Biochemist: The target is a cyclic nucleotide-binding domain-containing protein from Actinomadura: MAEPHRAALAATADAVAAPAGHRFFEEGDPAQRFWLLRSGKVALDLQVPGRGAVVVETLPASSMLGWSWLFPPHRWRFGAVAAAPVTAFRFDGRRVRELCAADLRLGYDLLLRFGAVMLDRLMATRVRMLDLYAHPEELR

The starting nanobody, numbered sequentially along its chain, is: EVQLQASGGGLVQAGGSLRLSCAASRSIPANGEFGWYRQAPGKQRELVASIFFFIPFNYPDSVKGRFAISRDNAENTVYLQMNSLKPEDTAVYYCNTRGSDGREFWGQGTQVTVSS

The predicted pose of the binder on its target:
Amino acid sequence: MAEPHRAALAATADAVAAPAGHRFFEEGDPAQRFWLLRSGKVALDLQVPGRGAVVVETLPASSMLGWSWLFPPHRWRFGAVAAAPVTAFRFDGRRVRELCAADLRLGYDLLLRFGAVMLDRLMATRVRMLDLYAHPEELR
Amino acid sequence: EVQLQASGGGLVQAGGSLRLSCAASRSIPANGEFGWYRQAPGKQRELVASIFFFIPFNYPDSVKGRFAISRDNAENTVYLQMNSLKPEDTAVYYCNTRGSDGREFWGQGTQVTVSS
């Protein structure tokens, strides 16, 4: 990614901190921000009738938190809660979308980066599913 | 395991500029955090700038707007651009890196002297 693009993206960010238990967003909320985690961890969850919030993934430091801000209808598909005290850089997703619309090369580069991470997470999930079929007792 | 080398210090008149460089001797993970610190005689070491990935942060008010940290991932190099220098900026400047595991590696300092 070119240096002017890095500078433009960095300008949309500010440093934030959250204690353990802080909820960054709920499933279905308008998705207008995203975060780059610097320290701590964030649990992604879904509300399951009869079970409450079920954690589907935990994101460590250096992970991007939030993808739905980029794709219509720009609503979160998961909830997110701090699983430990978190420091992060919070990006203004509306400003980043405007940057991408004004410079399609930036938008293309970002889409490729997000796509690669999503593919890696999809592949990891598929490997875990194969392992679960091999060891069903560990699922409990 | 990582050796850092700070360079670019020197003597400059007030109002002048300097650019410090911190080069790593080995590959550093892209997700590492880098910092510039300074220590004047008789004072405690203080942080003057940090960078995480490509995001600068933690500028104290004494340097905000005058100093800019940046990073060149291709060269494993971090820079500190210092503009509008003042005599109180006189110090030994150090760079460090910190991994996600909390391990720190420090470079040798470079002297910056600002004359009035």

Structural biologist: Every structure here is predicted, and every verdict on binding is computed from those structures rather than measured.

Biochemist: The first trial is F53W in CDR2, where the binder's phenylalanine rests against target L36 and S62. What happens?

Structural biologist: The calculation has no real preference, so the starting sequence remains the working design. W53 keeps target L36 and trades S62 for V117, while binder F54 loses target A10. The gains and losses may cancel.

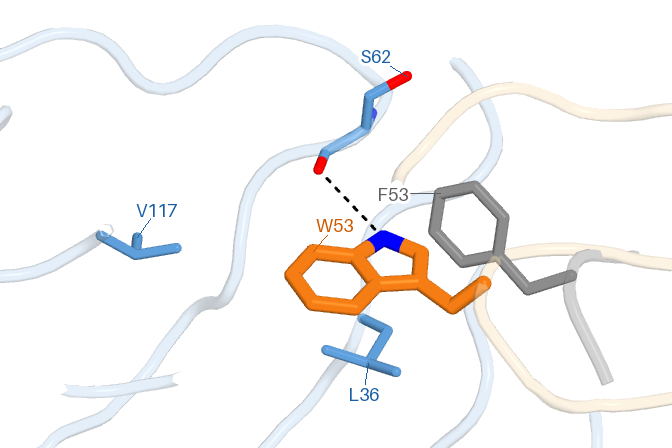
F53W, with the old side chain in gray, the new one in orange, and target L36, S62 and V117 in blue. These views use one predicted model apiece and draw its polar contacts as dashes; the discussion ignores those that don't recur across predictions.

Biochemist: What about F57L? That ring lies against target R38 and F89.

Structural biologist: It is disfavored by the calculation. No reliable pose emerges, so there are no new contacts to explain why leucine fares worse.

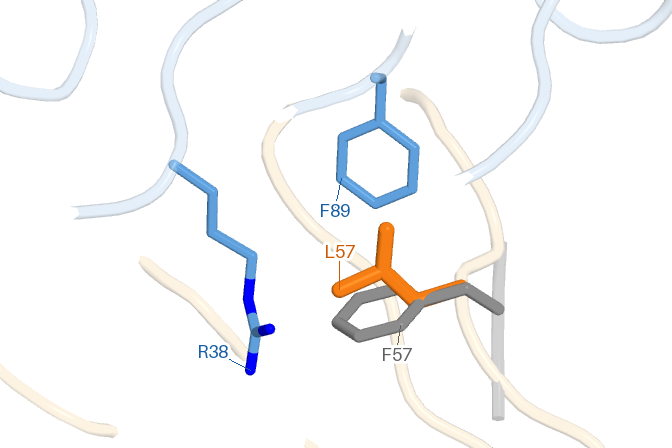
F57L superimposed on the working design's pose, beside target R38 and F89.

Biochemist: Binder F52 touches target L36, L37, R38 and F89. How does F52D fare?

Structural biologist: The calculation strongly disfavors it and cannot place the binder with confidence. Despite the positive R38, this patch is largely hydrophobic, so replacing a broad ring with a small, charged side chain probably sacrifices packing and adds a cost for shedding water.

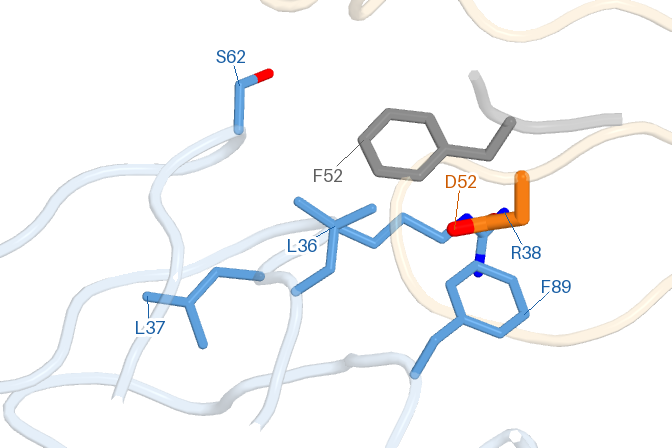
F52D superimposed on the working design's pose, with target L36, L37, R38, S62 and F89.

Biochemist: Next is A30L+F53W+P56I. A30 in CDR1 has no stable partner, F53 meets target L36 and S62, and P56 grazes target A10.

Structural biologist: This combination is favored and becomes the working design. In a shifted pose, W53 lies against target L36, M64, F114 and V117 and hydrogen bonds to the S62 backbone. I56 meets target R6, while L30 has no steady contact. Since F53W alone was neutral, replacing the rigid proline may let the indole settle into this hydrophobic patch, but no single mutation can take the credit.

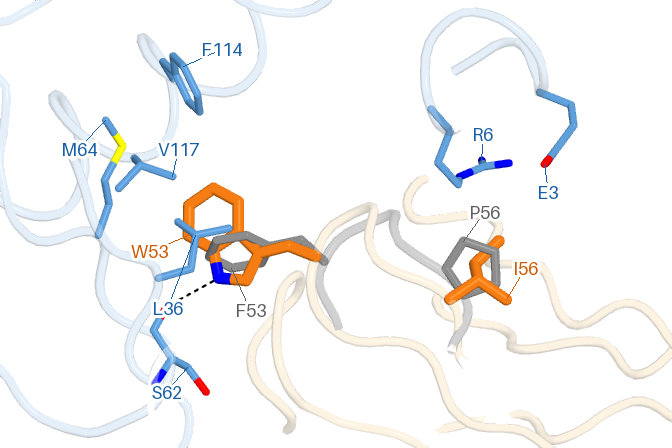
F53W+P56I, with the old binder superimposed on the new pose, near target R6, L36, S62, M64, F114 and V117.

Biochemist: From there, consider F52I+F54W+I56E. F52 covers the target's L36 patch, now including S62. F54 touches target M1, R6, L9, L36, F91 and L110, and I56 touches R6.

Structural biologist: That set is heavily disfavored, and its pose is uncertain. Losing one ring, enlarging another and adding a charge could each disturb the fit.

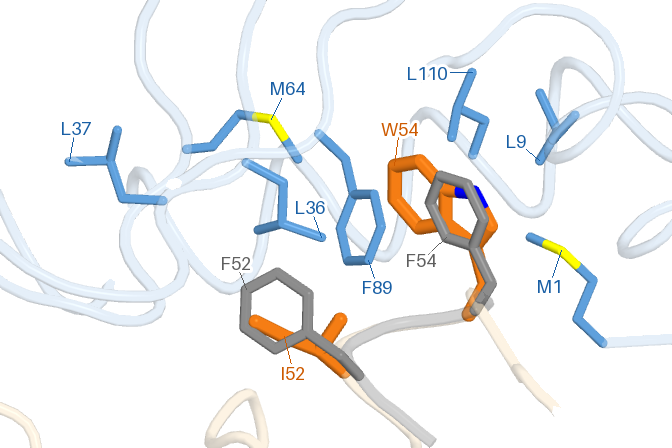
F54W+F52I among target M1, L9, L36, L37, M64, F89 and L110.

Biochemist: And G32Q+F52V+I55S? G32 only brushes target S62, F52 occupies the same patch, and I55 leans on target F89 and F91.

Structural biologist: The calculation disfavors it by a wide margin, giving no dependable pose. Valine and serine both offer less nonpolar surface than the residues they replace, a plausible cause, though glutamine could also strain the loop.

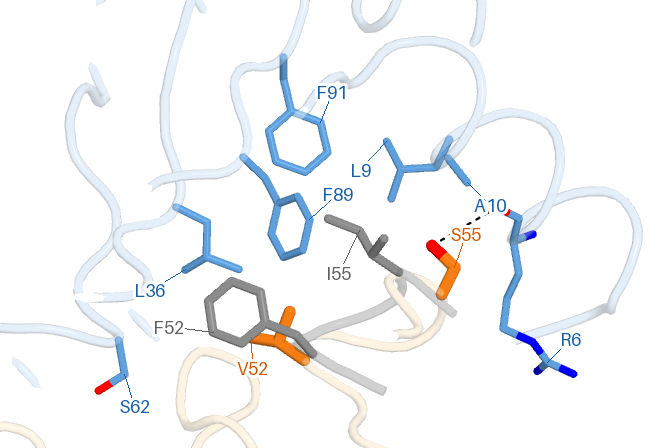
F52V+I55S with target R6, L9, A10, L36, S62, F89 and F91.

Biochemist: What does F54L+I56N+F57L do? F54 sits among target L9, L110 and their neighbors, I56 against target R6, and F57 against target R38 and F89.

Structural biologist: It is sharply disfavored. The binder's placement is unresolved, so I can only suggest that the loop gives up too much hydrophobic packing at once. F57L was also unfavorable alone in the starting design.

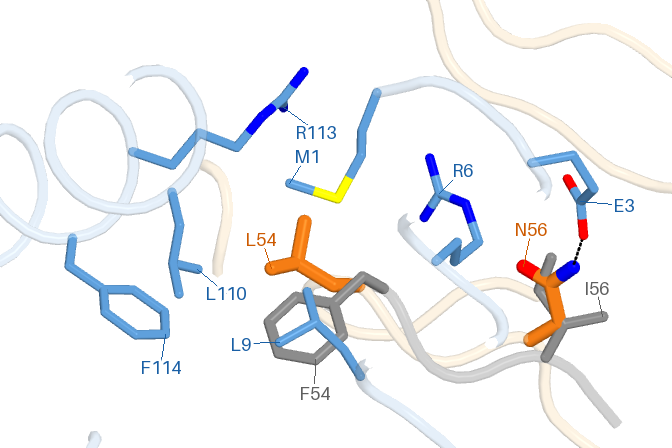
F54L+I56N near target M1, R6, L9, L110, R113 and F114.

Biochemist: F54Y adds just a hydroxyl to the ring touching target M1, R6, L9, L36, F91 and L110. Does that matter?

Structural biologist: Yes, the calculation disfavors it. The binder moves, Y54 contacts target R113 instead, and binder I55 gains target A10 but loses F89. The polar hydroxyl probably suits that mostly hydrophobic site poorly.

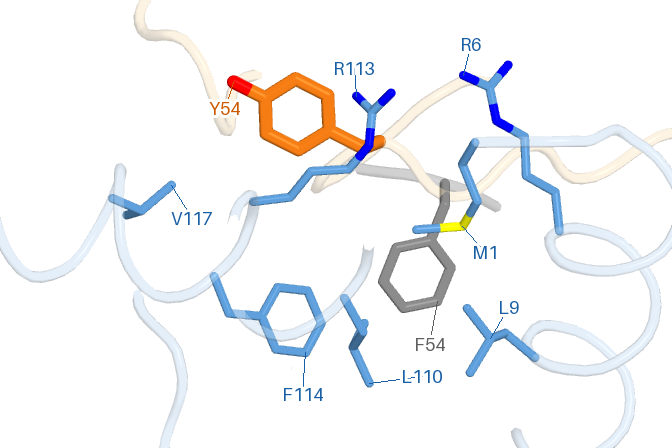
F54Y with target M1, R6, L9, L110, R113, F114 and V117.

Biochemist: In CDR3, S100 touches target P60. How about S100I?

Structural biologist: It comes out about level and is not kept. I100 still touches P60, so the added bulk apparently finds nothing new.

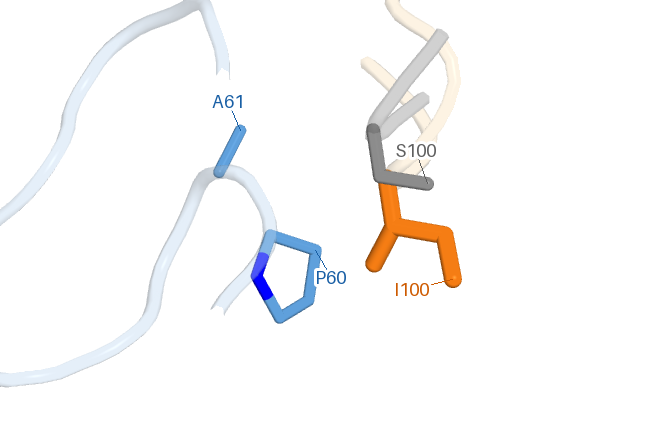
S100I beside target P60 and A61.

Biochemist: Take G32I+W53N+F57V. G32 skims target S62, W53 fills the target's M64 patch and bonds to the S62 backbone, and F57 meets target R38 and F89.

Structural biologist: These mutations are disfavored together. The pose changes, with N53 retaining only target L36, V57 turning to target R6, and I32 finding no lasting partner. Losing the indole's packing is a likely cost, which new hydrogen bonds between binder N31 and target S62 seem not to repay.

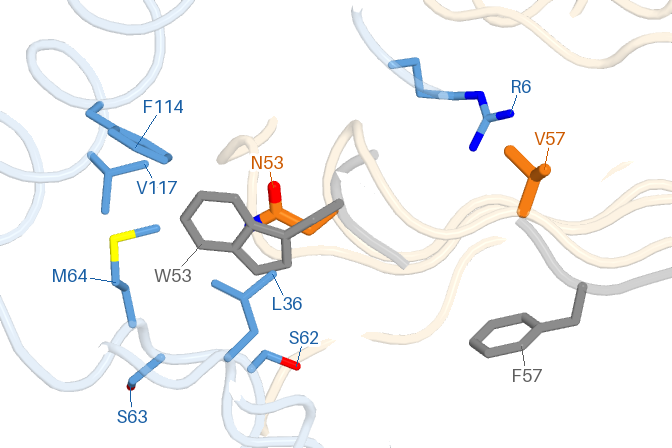
W53N+F57V with target R6, L36, S62, M64, F114 and V117.

Biochemist: What of F52Y+I55Q+F57L? All the original side chains touch target F89, with F52 also on the L36 patch, I55 on target F91 and F57 on target R38.

Structural biologist: The calculation strongly disfavors this variant and settles on no trustworthy pose. Polar groups facing the target's aromatic rings may be responsible, but their effect cannot be separated from that of F57L.

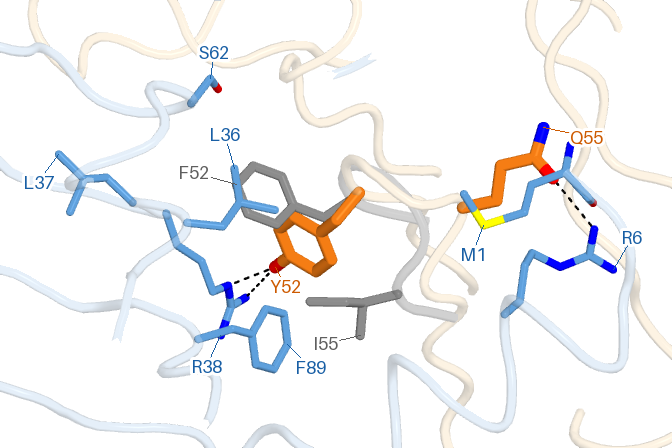
F52Y+I55Q near target L36, L37, R38, S62 and F89.

Biochemist: Then F52L+I56E+S100D, changing the residues on the target's L36 patch, R6 and P60, respectively?

Structural biologist: It is disfavored. In a rearranged interface, L52 keeps target L36, R38 and S62 but loses L37 and F89. D100 touches target V117 and makes a backbone hydrogen bond to S63. E56 meets target F89 and forms a salt bridge with R38, while binder E33 loses its own bridge to that arginine. The design seems to swap one ion pair for another while giving up packing.

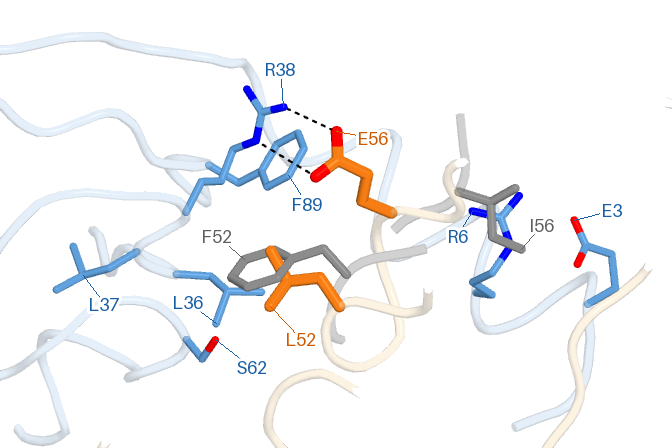
F52L+I56E with target R6, L36, L37, R38, S62 and F89.

Biochemist: Binder N58 has no consistent contact with the target. What happens with N58E?

Structural biologist: The calculation favors it, and E58 joins the working design. It has no consistent contact either, so the contacts do not explain the gain. Longer-range attraction to the target's arginines is one possibility.

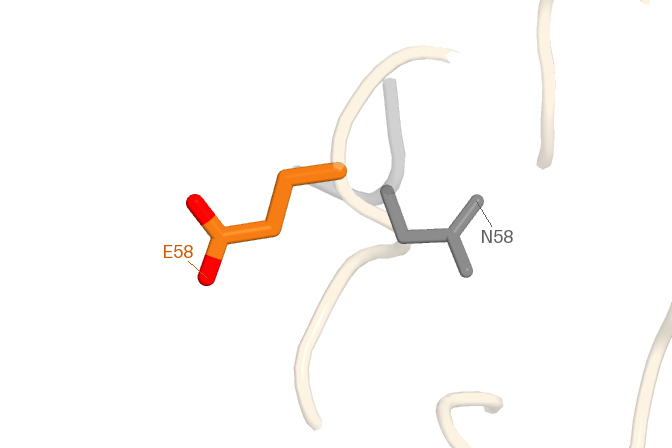
N58E, with no target residue near enough to be drawn.

Biochemist: On that background, how does L30F+F57H+S100L do? L30 grazes target D120, F57 rests on target R38 and F89, and S100 brushes target P60 and A61.

Structural biologist: It is disfavored by the calculation. F30 only skims target R113 and V117, H57 keeps target F89 but loses R38, and L100 meets target P60. The larger hydrophobic residues appear to add little, but the cause of the decline is not isolated.

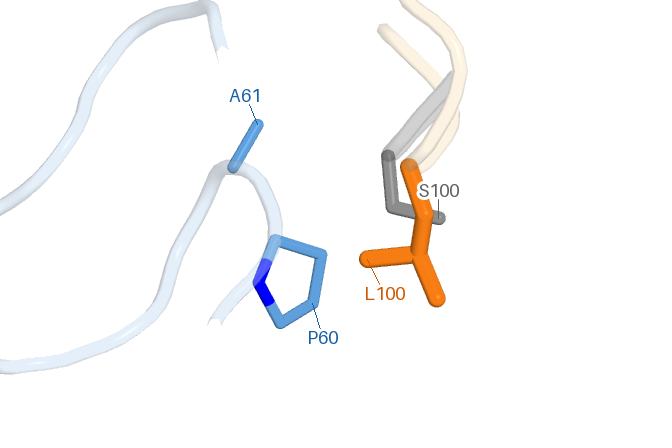
S100L beside target P60 and A61.

Biochemist: And F57T alone, replacing the ring on target R38 and F89?

Structural biologist: That mutation is favored and carried forward. The binder shifts, and T57 rests against target R6 and hydrogen bonds to it. Binder L30 gains target R113, and binder N31 gains target V117 and a bond to the S62 backbone, while F54 leaves target L9, L36 and F91. A small hydrogen-bonding residue may support an arrangement that leucine could not, although F57L was tried on different backgrounds.

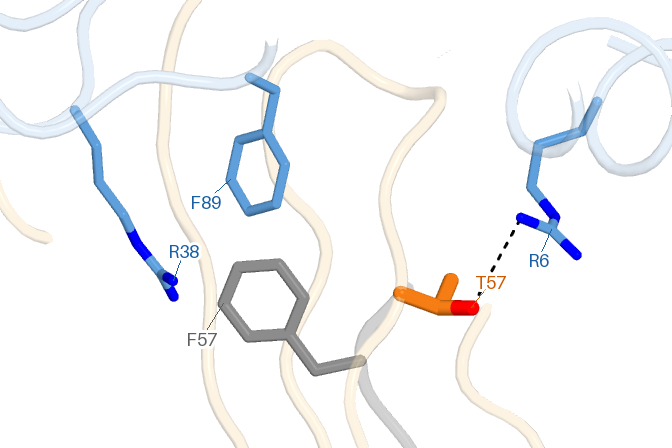
F57T with target R6, R38 and F89.

Biochemist: Which design is best overall?

Structural biologist: The one carrying A30L+F53W+P56I+F57T+N58E, which is strongly favored over the start and has a confidently predicted interface: EVQLQASGGGLVQAGGSLRLSCAASRSIPLNGEFGWYRQAPGKQRELVASIFWFIITEYPDSVKGRFAISRDNAENTVYLQMNSLKPEDTAVYYCNTRGSDGREFWGQGTQVTVSS

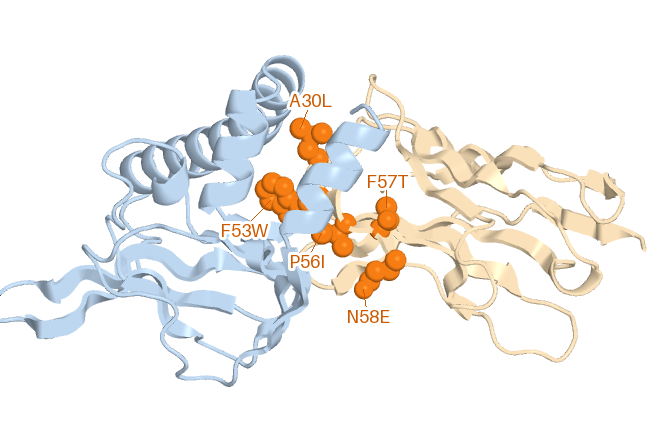
The final complex, with the target in pale blue, the binder in pale orange, and side chains that differ from the start as orange spheres.

Biochemist: So what does this target want from a binder?

Structural biologist: The predictions favor a hydrophobic CDR2 with aromatic residues at 52 to 54. In the final model, F52 covers target L36, L37, R38, S62 and F89. W53 lies on the target patch around M64, F114 and V117 and bonds to the S62 backbone, while F54 meets target M1, L110, R113 and F114. Aliphatic side chains follow, with I55 and I56 both reaching target A10 and F91.

Around that core, the predictions favor polar partners. Binder T57 hydrogen bonds to target R6, and N31 to target S62. Binder E33 and now E58 form salt bridges with target R38, and framework E75 pairs with target R113, although E33 and E75 were never varied.

They argue against aspartate at binder position 52, tyrosine at 54 and leucine at 57. Every variant replacing F52, F54 or I55 was disfavored, as were those making 53 or 56 polar, though mostly in combinations that leave individual blame uncertain. For better predicted binding, keep the core nonpolar and put acidic or hydrogen-bonding groups at its edge, facing the target's arginines.